A nanobody against a bacterial glyoxalase

The target was a bacterial glyoxalase, or possibly one domain of it. The binding site lay across several β-strands and the loops beside them, and it mixed nonpolar and charged side chains. The binder was a nanobody of 117 residues, numbered sequentially along the chain rather than by an antibody convention. All structures and binding outcomes described here were predicted by computation, and none was measured.

Target sequence: MPRVVHFELGAKQPEKAVEFYCRVFGWEVQKWDGAEPYWLITTGLNSEPGINGGIMEAGPNRSGTINTINVPSVDDYIEKIINYGGKVIAPKMAIDQVGYLAYCEDTEGNLFGIMEMDQDAQ

Starting nanobody: QVQLQESGGGLVQPGGSLRLSCAASGSISSFIFTGWYRQAPGKQRELVAAINSFGGKAYADSVKGRFTISRDNAKNTVYLQMNSLKPEDTAVYYCTAAEWFTSELYWGQGTQVTVSS

Backbone model:
């Protein structure tokens, strides 16, 4: 069953947001070593209920949250999303050795991600 | 608000190479993705390559192994390296991007690539 498995928090000042969540909730943070200013967030153990996420720089919009739903097939779910009135915003892209990711918009204009895990993605 | 400026198109012989650049007026770190679409005369616009902020990439089947998309965040620029060009690659190439928390795609003006003897 597709479930929300990841969240993205957008911030104008991501370092301040990281400090806030670390101090208030004790979340673990690891700055991603890629070119993007992105902080990986661990909110608990894998055995605990909850999801992990990330904090990133937001564009000219101040802040927001984007959920990512795991799916068995990004291609199949893109077709379903379009058939039910959604849109693809960012096309399906391979993240090497992790999986495939796309970003879509629901019928109300809410942005969300869909992700298919695949260790062979390239 | 976002302005995308393509450069690097031109006339090239089959088998040749070109590098397209897309300069953004804002920080490309704030984009969900940036990418390249192309449109040949009488054809619909098609995806060529895309890259997202997590390093995820997409390529059209017709260009895999020949084209490489990359980013330089310090320069707010996305590149498309096009090798082993074929006459079928002749098209106007458009840079596109979407920002987080907006549903609109931004497009550049396009740059012509012509592959001909």
């Amino acid at each position: 069953m597709p479930r929300v498995v990841h969240f993205e928090l957008g911030a104008k000042q991501p370092e301040k947001a990281v400090e806030f969540y670390c101090r208030v909730f004790g979340w673990e943070v690891q700055k991603w070593d890629g070119a993007e200013p992105y902080w990986l967030i661990t909110t608990g153990l894998n055995s605990e209920p909850g999801i992990n996420g990330g904090i990133m720089e937001a564009g000219p919009n101040r802040s927001g949250t984007i959920n990512t739903i795991n799916v068995p097939s990004v291609d199949d779910y893109i077709e379903k999303i379009i058939n039910y009135g959604g849109k693809v915003i960012a096309p399906k892209m391979a993240i090497d050795q992790v999986g495939y990711l796309a970003y879509c918009e629901d019928t109300e204009g809410n942005l969300f991600g869909i992700m298919e895990m695949d260790q062979d993605a390239q | 608000q976002v302005q995308l400026q393509e450069s690097g198109g031109g006339l090239v012989q089959p088998g040749g190479s070109l590098r397209l650049s897309c300069a953004a007026s804002g920080s490309i770190s704030s984009f969900i993705f940036t990418g390249w679409y192309r449109q040949a005369p009488g054809k619909q616009r098609e995806l060529v390559a895309a890259i997202n902020s997590f390093g995820g990439k997409a390529y059209a089947d017709s260009v895999k192994g020949r084209f490489t998309i990359s980013r330089d965040n310090a320069k707010n620029t996305v590149y498309l390296q096009m090798n082993s060009l074929k006459p079928e690659d002749t098209a106007v190439y458009y840079c596109t991007a979407a920002e987080w928390f907006t549903s609109e795609l931004y497009w550049g003006q396009g740059t012509q690539v012509t592959v001909s003897s």

In the starting model, the binder's CDR1 touched target Glu36, Tyr103 and the stretch from Ala90 to Met93. CDR2 met target Tyr38, Met93 and Leu101, while CDR3 lay against the strands bearing Gly10, Met56 and Ile66. Each mutant was made from the best design so far, called the parent, and compared with it.

1. After I32M/T102S, the binder showed a predicted gain in affinity over the parent. In CDR1, Ile32 had rested on target Tyr103 and Leu111; the longer, more flexible methionine kept Tyr103 and exchanged Leu111 for Ala90. In CDR3, Thr102 had made no steady contact, whereas serine lay against target Arg62. Either edit could have been responsible, and both were carried forward in the new parent.

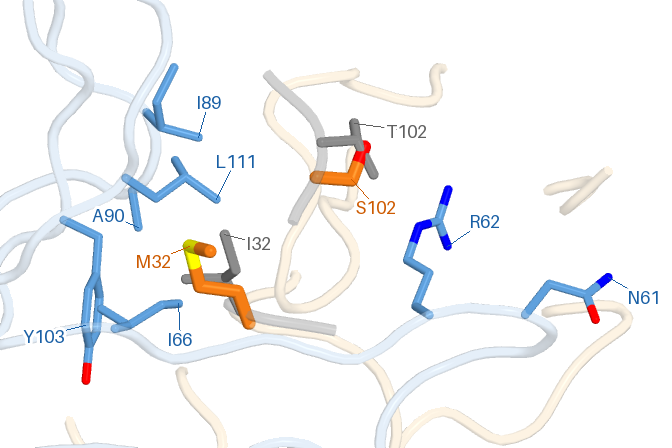
Edits I32M/T102S near target Arg62, Ala90, Tyr103 and Leu111, with old side chains gray, new ones orange and target residues blue. The close-ups each come from a single predicted structure, whose polar contacts are dashed; some don't hold up in repeat predictions, and the text doesn't count them.

2. With G56H in place, predicted binding was weaker than for the parent. Gly56 in CDR2 had only grazed target Met93, Ala94 and Ile95. Histidine packed against Ile95, but binder Ala50, Ser53 and Phe54 lost their contacts with target Met93, Glu36 and Leu101, respectively. The added bulk probably disturbed the seating of the loop.

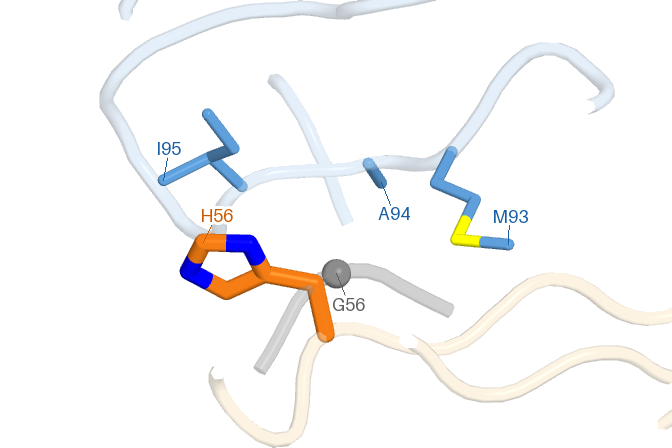
Edit G56H beside target Met93, Ala94 and Ile95.

3. When S103T was introduced, the predicted verdict was no change. Ser103 in CDR3 had touched target Ile89 and formed a hydrogen bond with Glu105. Threonine kept both interactions and, with its extra methyl group, also packed against Glu105 and Leu111. The added contact brought no evident benefit, so serine stayed.

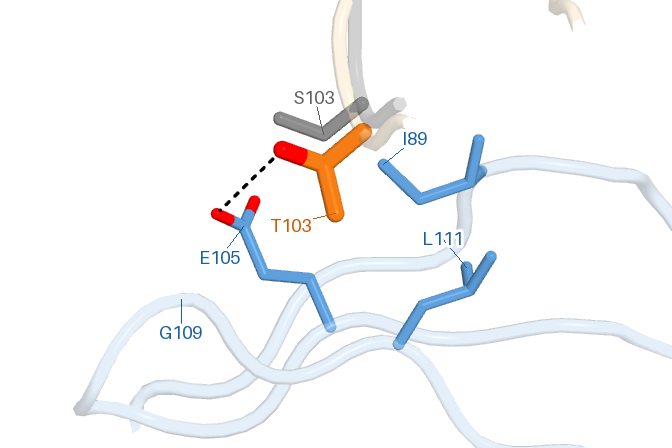
Edit S103T with target Ile89, Glu105 and Leu111.

4. After A58G/E99G, the binder showed a large loss in predicted affinity. Binder Ala58 in CDR2 had packed on target Met93, and Glu99 in CDR3 had formed a salt bridge with target Arg62. The glycines scarcely reached either partner. Lost packing, lost charge pairing and a looser backbone were all plausible causes, which this double mutant could not separate.

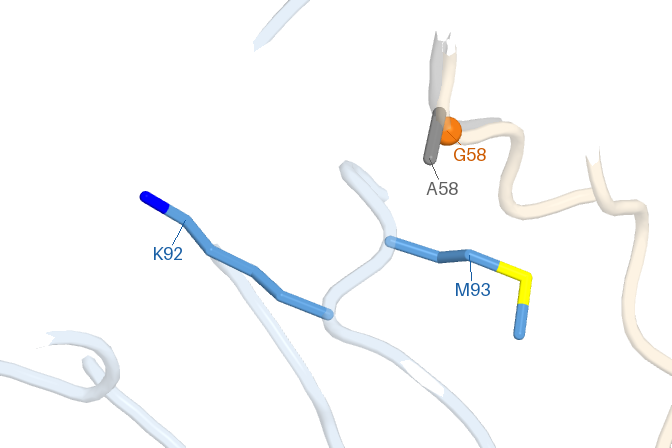
Edit A58G near target Lys92 and Met93.

5. With F101Y in place, modelled binding was weaker than for the parent. Phe101 in CDR3 had nestled among target Gly10, Met56, Ala58, Arg62, Gly64, Thr65 and Ile66. Tyrosine kept these contacts and added hydrogen bonds to the backbone of target Glu8 and Gly10, although binder Ser102 left Arg62. A buried hydroxyl must give up water and find room, and the new bonds may not have repaid that cost.

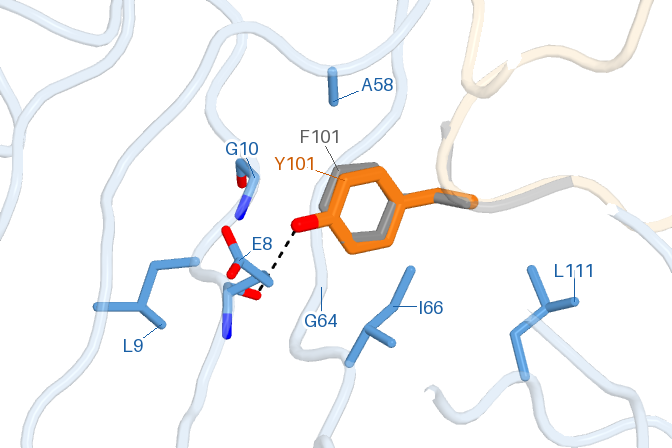
Edit F101Y among target Glu8, Gly10, Ala58, Gly64 and Ile66.

6. When M32L/E99P was introduced, the prediction was impaired binding. Leucine in CDR1 touched the same target residues as methionine, Ala90 and Tyr103. Proline in CDR3 still lay against target Arg62 but could not form the salt bridge, and binder Ser102 also lost that arginine. As in mutant 4, removing Glu99 accompanied a decline, suggesting that its charge was useful, though a second edit again clouded the inference.

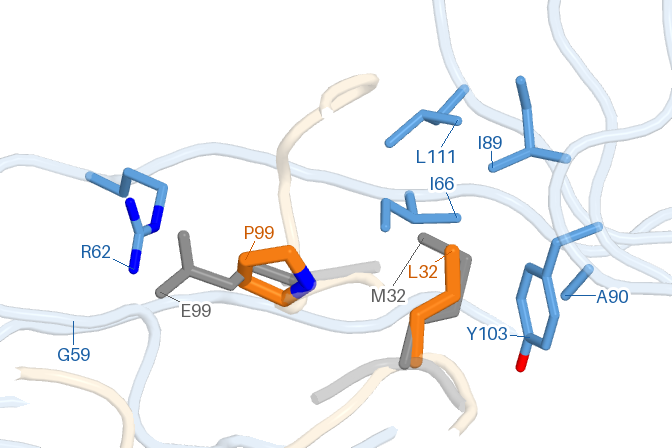
Edits M32L/E99P with target Arg62, Ala90 and Tyr103.

7. After F33L, predicted affinity fell far below that of the parent. Leucine at this CDR1 position reached the same target residues as phenylalanine: Ala90, Pro91 and Met93. Around it, however, binder Met32 moved from target Ala90 to Ile89, Ala50 lost Met93, and Phe54 lost Leu101. The broad, flat ring probably filled this nonpolar patch better and helped position its neighbors.

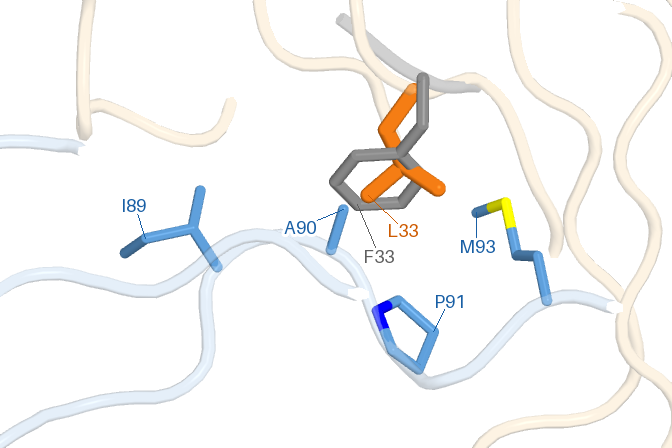
Edit F33L against target Ala90, Pro91 and Met93.

8. With F101L/S102G in place, binding was computed to be weaker than for the parent. Leucine in CDR3 retained target Gly10, Arg62, Gly64 and Ile66 and picked up Ser63, but lost Met56, Ala58 and Thr65. Glycine gave up most of the serine's contact with Arg62. An underfilled pocket was a reasonable explanation, although the glycine may also have loosened the loop.

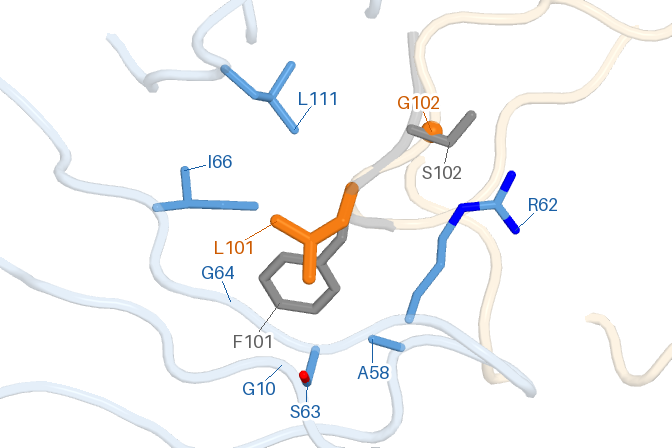
Edits F101L/S102G near target Gly10, Arg62, Gly64 and Ile66.

9. When F54H/F101V was introduced, the predicted verdict was severe impairment. Histidine in CDR2 kept the phenylalanine's contacts with target Tyr38 and Leu101 and added hydrogen bonds to Glu8 and Tyr103. Valine in CDR3 touched only target Asn61 and Arg62, leaving the pocket by Gly10, and the salt bridge from binder Glu99 disappeared. The vacated pocket seemed a likely cause, but placing a polar ring at position 54 could also have been costly.

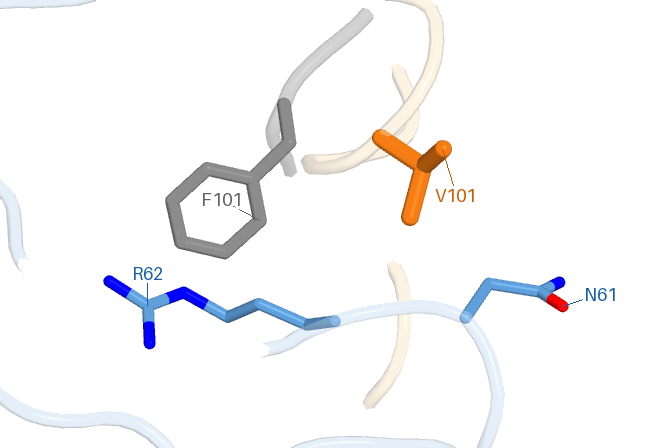
Edit F101V near target Asn61 and Arg62, with the old binder laid onto the new pose.

10. After S103I, the binder showed parity with the parent in predicted affinity. Isoleucine could not keep the serine's hydrogen bond to target Glu105, and instead packed against Ile89, Glu105 and Leu111. Either that bond contributed little or nonpolar contact made up for it. The edit was not retained.

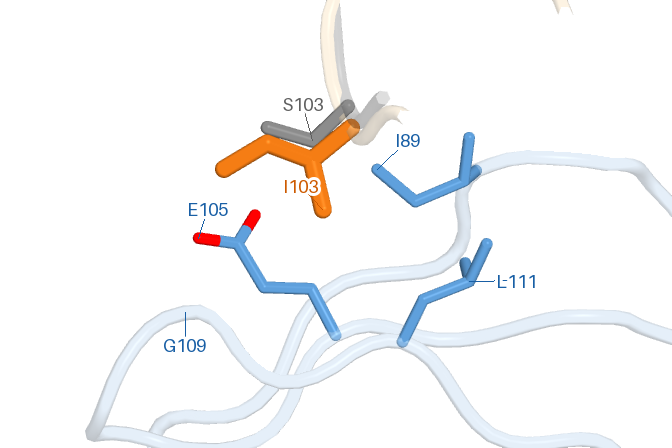
Edit S103I beside target Ile89, Glu105 and Leu111.

11. With I28K in place, modelled binding was about the same as for the parent. Ile28 in CDR1 had only brushed target Glu36, and lysine only brushed Glu57, forming no salt bridge. Binder Ser53 and Asn73 lost contacts with Glu36 without apparent penalty. Position 28 seemed too peripheral for the added charge to matter, and isoleucine stayed.

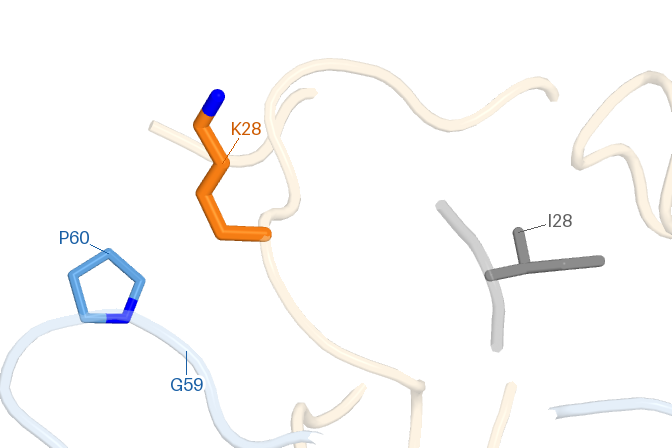
Edit I28K near target Gly59 and Pro60, with the old binder laid onto the new pose.

12. When S103V was introduced, the prediction was unchanged binding. Like isoleucine, valine traded the hydrogen bond for packing against target Glu105 and Leu111 while still touching Ile89. Binder Ser102 lost target Arg62, so that contact also appeared dispensable. Position 103 had accepted polar and nonpolar side chains alike, and the parent was kept.

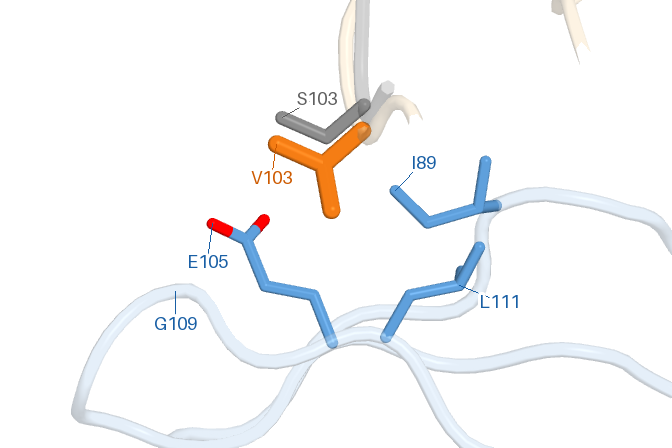
Edit S103V with target Ile89, Glu105 and Leu111.

13. After S53F, the binder showed a gain in predicted affinity over the parent. Ser53 in CDR2 had touched only target Glu36. Phenylalanine kept that contact and extended to Tyr38 and Met56, while binder Ser29 formed a hydrogen bond with Glu36. The ring probably covered aromatic and nonpolar surface that serine was too short to reach. This mutant became the parent.

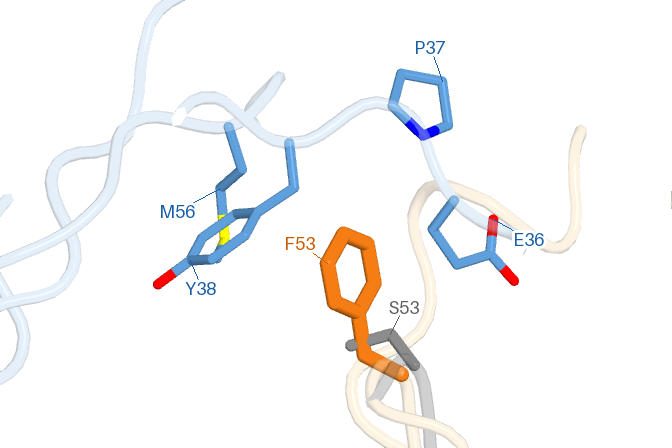
Edit S53F among target Glu36, Pro37, Tyr38 and Met56.

14. With A58Y/W100G in place, predicted binding was far weaker than for the parent. Trp100 in CDR3 had lain across target Met56, Ile66 and Tyr103, all of which glycine lost. Tyrosine in CDR2, despite its size, made less contact with target Met93 than alanine had. Removing the large indole ring was probably costly, though its share of the loss was not isolated.

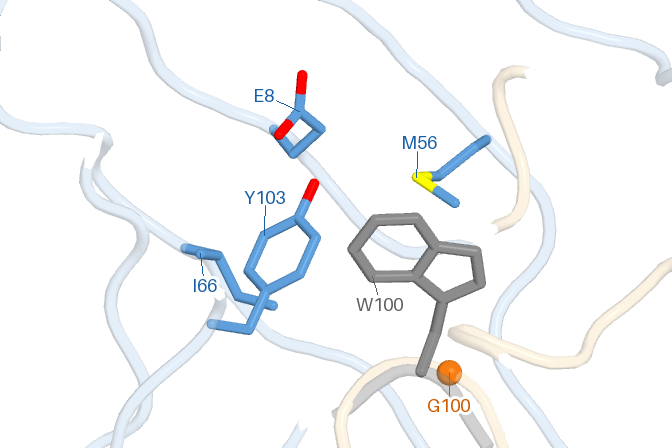
Edit W100G with target Glu8, Met56, Ile66 and Tyr103.

15. When F54R was introduced, the model predicted severe impairment. Phe54 in CDR2 had packed among target Trp32, Tyr38 and Leu101. Arginine kept Tyr38 and reached Ile95, but lost Trp32 and Leu101 and formed no salt bridge. This hydrophobic cluster appeared to suit a nonpolar ring much better than a flexible, charged chain, a reading consistent with the histidine in mutant 9.

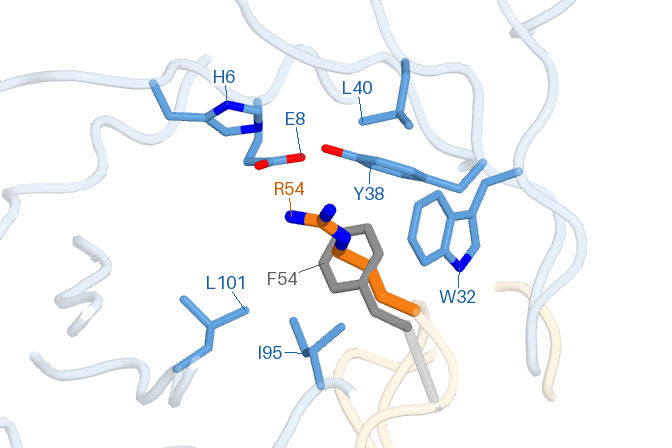
Edit F54R among target Trp32, Tyr38, Ile95 and Leu101.

16. After G56R, the binder showed a large predicted loss in affinity. Where glycine in CDR2 had hardly touched the target, arginine packed on Ile95 and formed a salt bridge with Asp96. However, binder Lys57 lost its backbone hydrogen bond to target Ala94, and Phe54 lost target Leu101, as it had with G56H. Both large side chains seemed to gain local contact at the expense of the loop's fit.

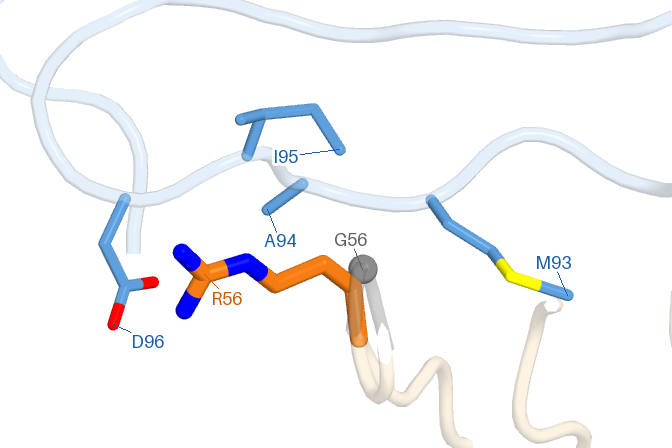
Edit G56R beside target Ala94, Ile95 and Asp96.

The best design overall was mutant 13, which carried I32M/S53F/T102S. It was predicted to bind far better than the starting nanobody, and its interface was modelled with confidence.

Final nanobody: QVQLQESGGGLVQPGGSLRLSCAASGSISSFMFTGWYRQAPGKQRELVAAINFFGGKAYADSVKGRFTISRDNAKNTVYLQMNSLKPEDTAVYYCTAAEWFSSELYWGQGTQVTVSS

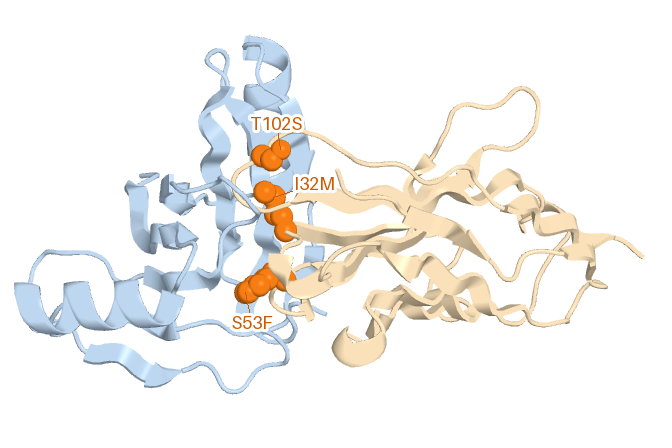
The final complex, with the target pale blue, the binder pale orange and side chains that differ from the start as orange spheres.

The predictions favored aromatic side chains on the target's nonpolar patches. Single edits supported binder Phe33 against target Pro91 and Met93, Phe53 against Tyr38 and Met56, Phe54 among Trp32, Tyr38 and Leu101, and Phe101 in the pocket by Gly10 and Ile66. Support for binder Trp100, Ala58, the pairing of Met32 with Ser102, and the acidic Glu99 opposite target Arg62 came only from double mutants. Binder Arg71 and Asn73 held target Glu36 in the final model but were never varied, while positions 28 and 103 tolerated the replacements tried.

The predictions argued against shrinking the aromatic residues, making positions 54 or 101 more polar, and putting bulk in place of binder Gly56. New hydrogen bonds and salt bridges did not rescue such edits. What the models favored was close nonpolar packing that left CDR2 seated, with its backbone bond to target Ala94 intact.